The target is a dienelactone hydrolase domain-containing protein from Cyanobacteriota.

Target sequence: MSEITTQDLKLDAGDVQIDAHLAQPAAEGTYPGVIVIQEVFGVNSHIKDVTQRFAKEGYIAIAPAIYQRQAPSFAVGYTAEDLEEGRKYKEQTKASELLNDIQSAINYLKSLPQCNGKFGSIGFCFGGHVVYLAATLPDIQATASFYGAGIATETPGGGEPTITRTKDIKGTIYAFFGTEDPLIPLDQVDQIEAELKKQNIPHRVFRYDGADHGFFCDQRASYNPTAAQDAWERVKGLFQETLKQ

Starting nanobody, numbered sequentially: QVQLQESGGGLVQAGESLRLSCAASGGTSSFYRMGWFRQAPGKEREFVASILRKRGKEYAMDFVKGRFTISRDNSKNTLYLQMNSLKPEDTAVYYCAAIMLRAYTTTLYLEDYWGQGTQVTVSS

Modelled complex:
Amino acid sequence: MSEITTQDLKLDAGDVQIDAHLAQPAAEGTYPGVIVIQEVFGVNSHIKDVTQRFAKEGYIAIAPAIYQRQAPSFAVGYTAEDLEEGRKYKEQTKASELLNDIQSAINYLKSLPQCNGKFGSIGFCFGGHVVYLAATLPDIQATASFYGAGIATETPGGGEPTITRTKDIKGTIYAFFGTEDPLIPLDQVDQIEAELKKQNIPHRVFRYDGADHGFFCDQRASYNPTAAQDAWERVKGLFQETLKQ
Amino acid sequence: QVQLQESGGGLVQAGESLRLSCAASGGTSSFYRMGWFRQAPGKEREFVASILRKRGKEYAMDFVKGRFTISRDNSKNTLYLQMNSLKPEDTAVYYCAAIMLRAYTTTLYLEDYWGQGTQVTVSS
């Protein structure tokens, strides 16, 4: 188990100071960056755990609080009340602000002496949608999108659905879905896969039989340990091949 | 208001069996997914088993170990965990969890609900 350091800090996004959780290897060296994007529940213990897991794997990982404009310090659990509050903040987000916040996280990592200048992103649920959108940023070489609802039907802040931006994706994207996910019908998964293929984007789409929405989060009843373990290995392989080369 | 109440815990000897029950109330329809977690002293809560209901059919997922079996009685709205060949390492508080599918305008979300837990203690 690799030793890591963690700290909480603020990112300058221009219009707002964004809270962020940073984790990095304790050993000296250069490491790629990974941007970890929250669900609707804020940068909570699950998201911090994922961030720290990447640091243990040899990445400088950061989780920006993308709800900063809506609810500073929002980081909650998984009760019905938590969900009701978090979904309201999601509905107030805008694609332009989300992209700006992710770029601010990238810029911060670029400033670190230990950063090798290569970046990936990973996100879950709402964050799965957000990292699909952020895959259009030139600095992102690899994206792991987990059960991103609404990619085929909408975009934060309104306008054309996020899937229509697929042609602008610059790197490789792995998208992970459960076949029993009631939030993401399989025909939408098929649309995403078809669009990635049509636009000639390096990609893989994984469909986990029996898994539903939120299968990666071991703090929820939706957790699927077989799917979560396989998906984690796939993400490690993707980031190793794209960011550590 | 959704309520989950666990029962069937207790003190047993290694190698014996227990059957945990979770009575669910307050839902207007069948829960989308129900499951069991456990938390041993000084450890994080961990997944044990879950069961998904889709179109009147149930899909169950258990630990690969082969000792625990999850099942559900829809007529009693009750979830079960049959625990065989118990080991001291199985000592923990066992929590029932459930997911209700909710619609907010046109968007679907999963809402999590938890019981208070039941203690299982396995002596050597």

All structures and binding changes described here are computational predictions, not measurements.

## Candidate 1: R33K

R33K underperforms in silico. In CDR1, lysine keeps arginine's salt bridge to target Asp212 but trades a hydrogen bond to the target's Gly210 backbone for one to Ser222. Arginine's broader guanidinium group may better span Gly210 and Asp212.

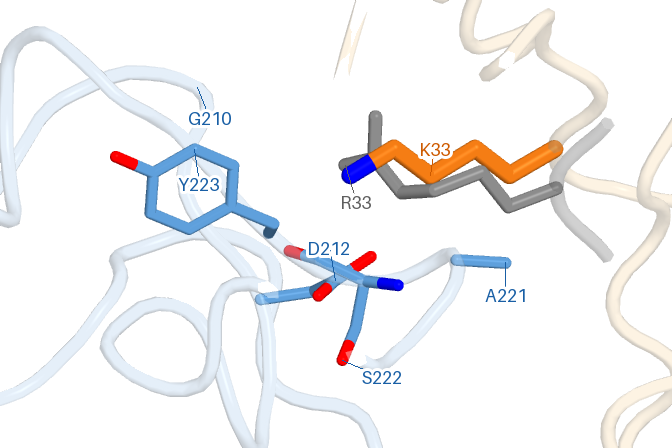
R33K near target Gly210, Asp212 and Ser222, with the old side chain gray, the new one orange and target residues blue. Each close-up shows one of several predicted models, with close polar atoms joined by dashes; only those that persist from model to model count as bonds in the text.

## Candidate 2: L101M and D112S

The predicted effect of L101M with D112S, both in CDR3, is negative. Methionine rests on target Pro182 as leucine does, whereas serine gives up aspartate's salt bridge to target Arg220 and its packing against Tyr78. Serine is the likelier cause, although the replacements are not separated here.

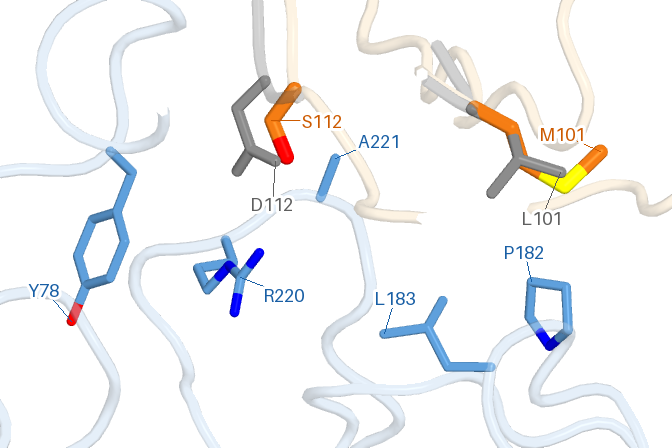
L101M and D112S with target Tyr78, Pro182 and Arg220.

## Candidate 3: T107P and Y113G

The CDR3 pair T107P and Y113G is strongly disfavored by the calculation. Position 107 only grazes the target with either residue, while glycine loses tyrosine's contact with target Ala80. Binder Leu110 and Glu111 also lose packing, suggesting that rigid proline, flexible glycine or both disturb the loop.

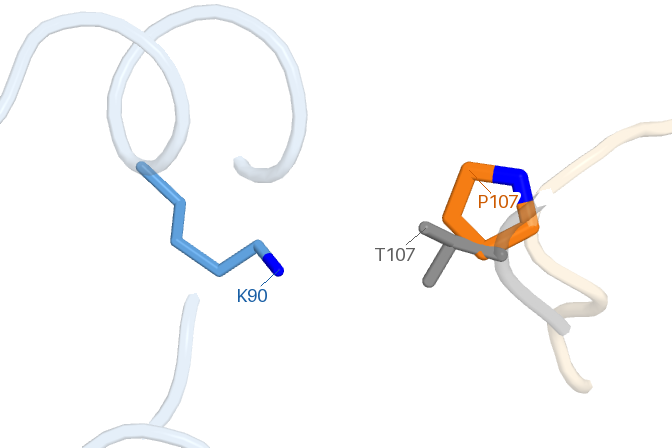
T107P beside target Lys90.

## Candidate 4: L108A and D112E

Together, L108A and D112E leave the prediction essentially unchanged. Alanine largely withdraws from target Leu183, which leucine covers. Glutamate leaves target Tyr78 but keeps the Arg220 salt bridge and hydrogen-bonds to the Ala221 backbone. A loss and a gain may cancel, and neither replacement is retained.

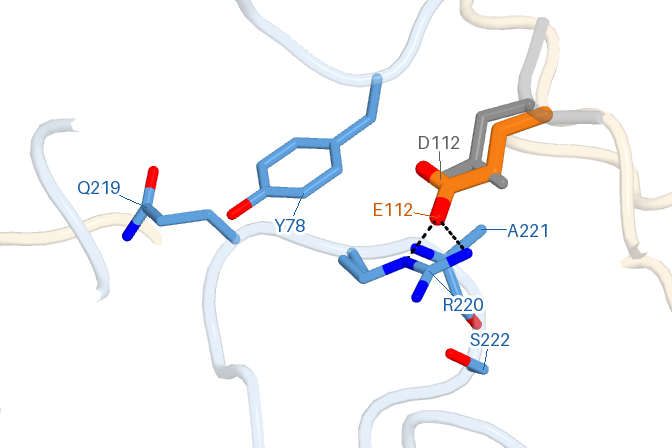
D112E with target Tyr78, Arg220 and Ala221.

## Candidate 5: Y113I

Y113I performs about as well as the parent sequence in silico and is not kept. Isoleucine loses tyrosine's packing on target Ala80, so that contact seems dispensable and is unlikely by itself to explain candidate 3.

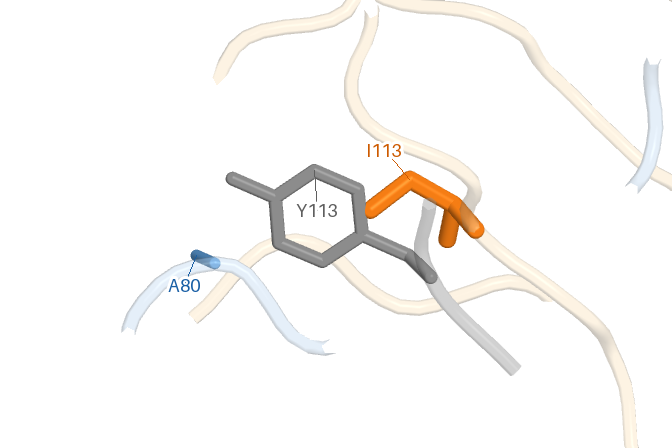
Y113I beside target Ala80.

## Candidate 6: K54R

K54R is favored by the calculation and enters the parent sequence. This CDR2 arginine preserves lysine's packing and salt bridge with target Glu180 and adds a hydrogen bond to its backbone. Binder Tyr59 also engages target Glu180 and Gly210. Arginine's additional hydrogen-bond donors plausibly suit this acidic loop.

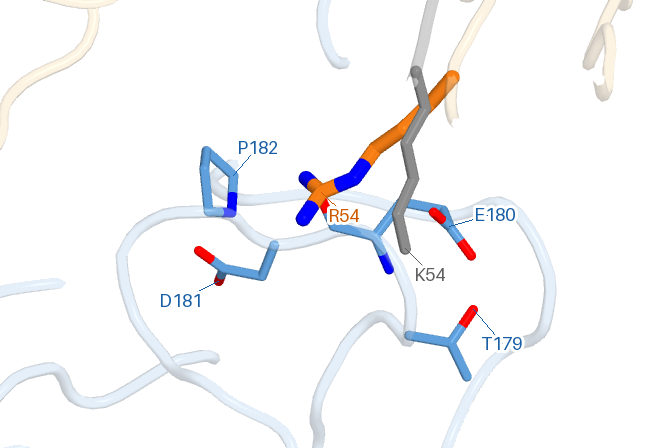
K54R with target Thr179, Glu180 and Asp181.

## Candidate 7: L101M

On its own, L101M has a neutral predicted effect and is not adopted. Either hydrophobic side chain covers target Pro182. This points to D112S as the liability in candidate 2, though the parent sequence has since changed.

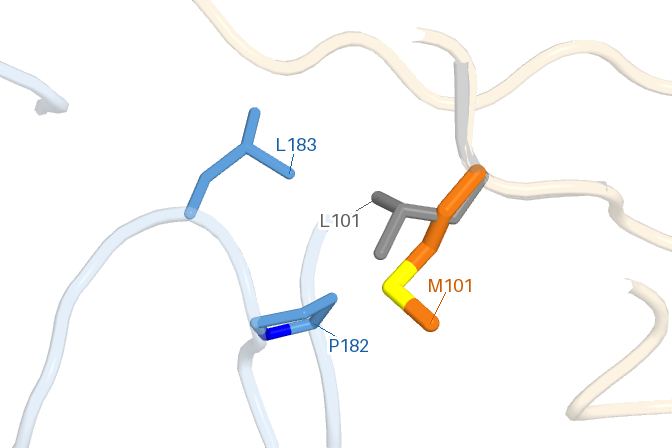
L101M with target Pro182 and Leu183.

## Candidate 8: D112I

D112I underperforms by a wide margin in silico. Isoleucine keeps the packing on target Tyr78 and a backbone hydrogen bond with Ala80, but loses aspartate's salt bridge to Arg220. Elsewhere, binder Arg33 releases target Gly210 and binder Leu108 leaves target Leu183, suggesting a disturbance beyond the replaced residue.

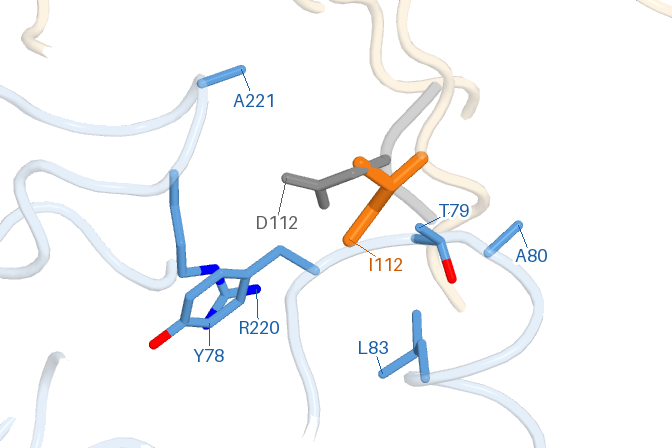
D112I with target Tyr78, Ala80 and Arg220.

## Candidate 9: Y109P

The calculation disfavors Y109P. In CDR3, tyrosine lies against target Leu83 and Arg87 and hydrogen-bonds to Lys90, while proline reaches only Leu83. Nearby binder residues lose packing too. This helical surface appears to suit a large ring with a polar tip, and proline may also distort the loop.

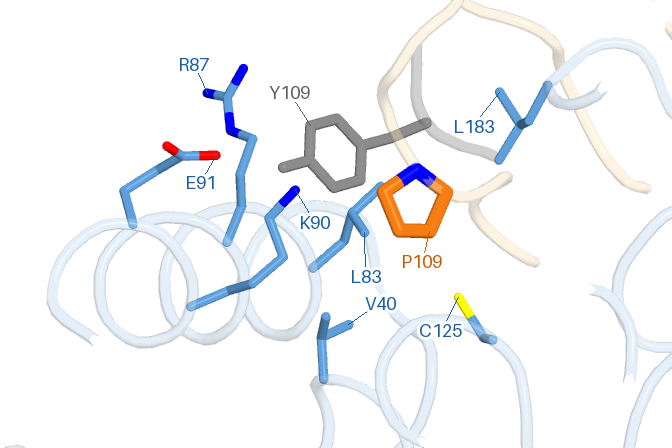
Y109P with target Leu83, Arg87 and Lys90.

## Candidate 10: D112L

For D112L, the calculation shows no clear change, and aspartate stays. Leucine forfeits the salt bridge to target Arg220, as isoleucine does, but packs on Leu83 as well as Tyr78. Losing the charge therefore cannot alone explain candidate 8. Leucine's extra packing may compensate, or isoleucine's branching near the backbone may fit poorly.

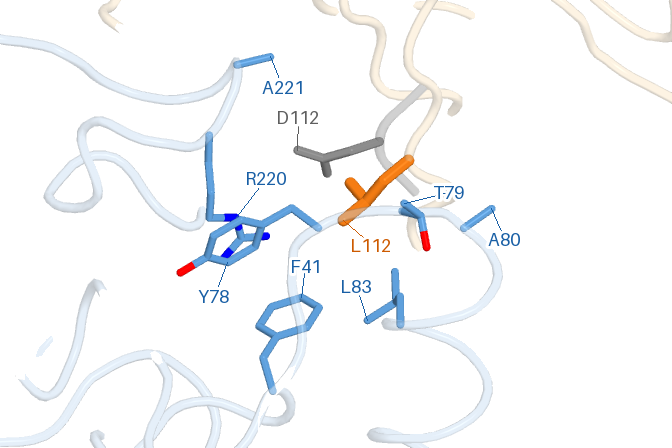
D112L with target Tyr78, Leu83 and Arg220.

## Candidate 11: R33K and L110Y

Combining R33K with L110Y has a negative predicted effect. Lysine again loses the hydrogen bond to target Gly210. In CDR3, tyrosine keeps leucine's contacts with target Leu183 and His213, extends to Pro182 and Ser222, and hydrogen-bonds to Asp212. Because R33K is disfavored alone, tyrosine's own contribution remains unresolved.

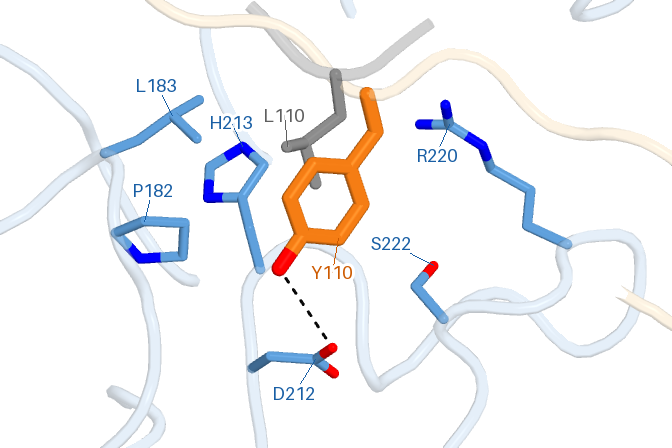
L110Y with target Pro182, Leu183, Asp212 and His213.

## Candidate 12: R55I

R55I underperforms the parent sequence in silico. This CDR2 arginine forms a salt bridge with target Glu180, whereas isoleucine makes no lasting contact. Binder Arg54 and Tyr59 also lose their hydrogen bonds to Glu180, consistent with positive charge helping to hold CDR2 against an acidic surface.

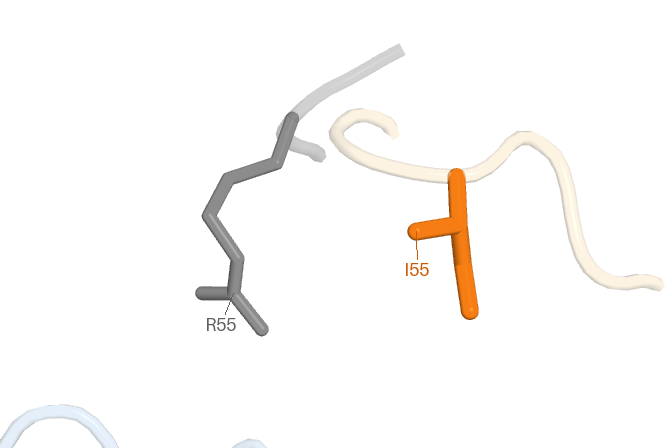
R55I, with the old binder laid onto the new pose and no target residue close enough to draw.

## Candidate 13: Y59P and Y104H

The predicted effect of Y59P with Y104H is strongly negative. Proline in CDR2 removes tyrosine's contacts with target Glu180 and Gly210, and the smaller histidine in CDR3 only brushes target Arg87, where tyrosine packs. Both loops lose contact, so the penalty cannot be assigned to either replacement.

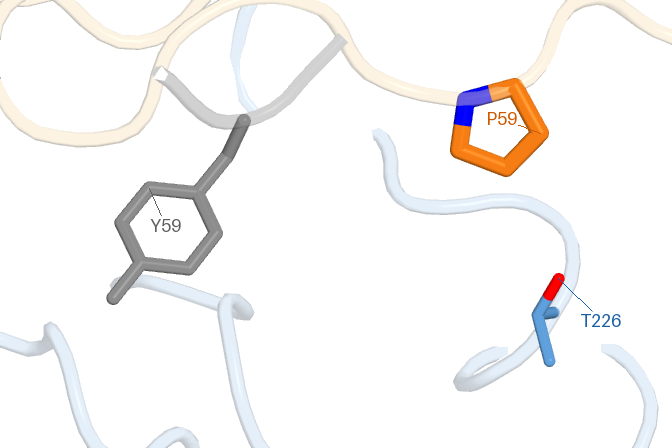
Y59P near target Thr226, with the old binder laid onto the new pose.

## Candidate 14: Y32R

Y32R outperforms in silico and is carried forward. In CDR1, arginine retains tyrosine's packing on target Pro182 and hydrogen bond to the Glu180 backbone, while turning simple contact with Asp212 into a salt bridge. Binder Arg55 and Lys57 gain salt bridges to target Asp209, although Arg54 and Tyr59 lose their hydrogen bonds to target Glu180. Better charge complementarity probably underlies the gain.

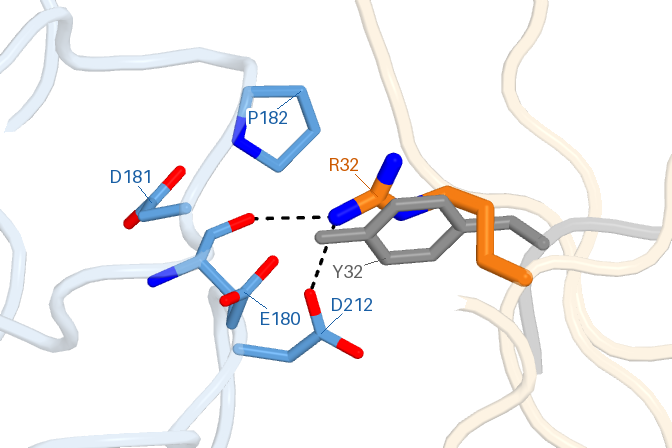
Y32R with target Glu180, Pro182 and Asp212.

## Candidate 15: D112S and Y113Q

D112S with Y113Q is disfavored by the calculation. Serine loses aspartate's salt bridge to target Arg220 and its hydrogen bonds with Ala80 and Ala221, while glutamine only skims the Ala80 that tyrosine covers. Given candidates 2 and 5, serine is the likelier cause, offering neither charge nor leucine's compensating bulk.

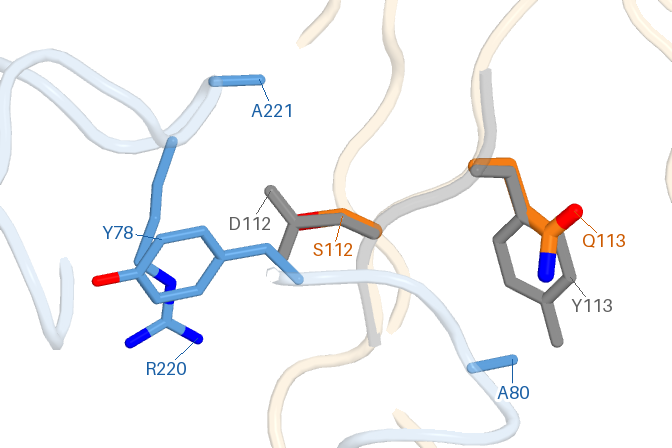
D112S and Y113Q with target Tyr78, Ala80, Arg220 and Ala221.

## Candidate 16: L52F and D112E

The predicted effect of L52F with D112E is positive, and both are retained. In CDR2, phenylalanine extends leucine's packing on target Glu180 to Gly210. Glutamate keeps the salt bridge to target Arg220 and the hydrogen bond to Ala221, against which it now packs, but loses the backbone bond with Ala80. Binder Arg54 gains a salt bridge to target Asp209 as Arg55 loses its own to Asp209 and Glu180. Either replacement, or both, may account for the improvement.

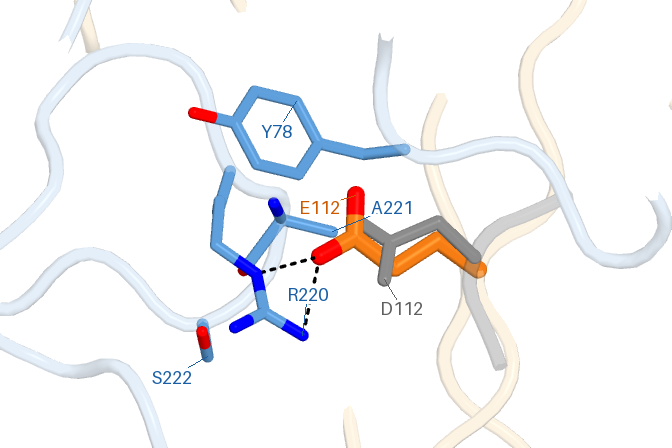
D112E with target Tyr78, Arg220 and Ala221.

## Final design and target preferences

The best design carries Y32R, L52F, K54R and D112E and greatly outperforms the starting nanobody in silico.

Final sequence: QVQLQESGGGLVQAGESLRLSCAASGGTSSFRRMGWFRQAPGKEREFVASIFRRRGKEYAMDFVKGRFTISRDNSKNTLYLQMNSLKPEDTAVYYCAAIMLRAYTTTLYLEEYWGQGTQVTVSS

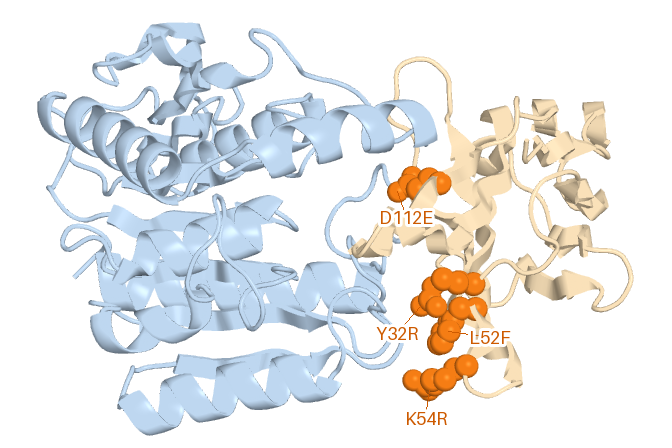
The final complex, with the target pale blue, the binder pale orange and side chains that differ from the start as orange spheres.

The predictions favor arginine at binder positions 32, 33 and 54, facing the acidic target loops that carry Glu180, Asp209 and Asp212. Arg55 is also preferred to isoleucine, although its salt bridges are absent from the final model. Phenylalanine at 52 fits beside these charges.

In CDR3, the models support Tyr109 against the target's Leu83, Arg87 and Lys90, leucine or methionine at 101 over target Pro182, and an acidic residue at 112 opposite target Arg220, with leucine tolerated in its place. Binder Leu108 and Leu110 cover target Leu183, and framework Phe37, Phe47 and Met61 meet the target stretch from Ala221 to Pro225, although none of these is tested alone.

The calculations argue against lysine at 33, isoleucine at 55 or 112, and proline at 109. Serine at 112, proline at 59 or 107, histidine at 104, and glycine or glutamine at 113 also warrant caution, though each appears only in a disfavored pair.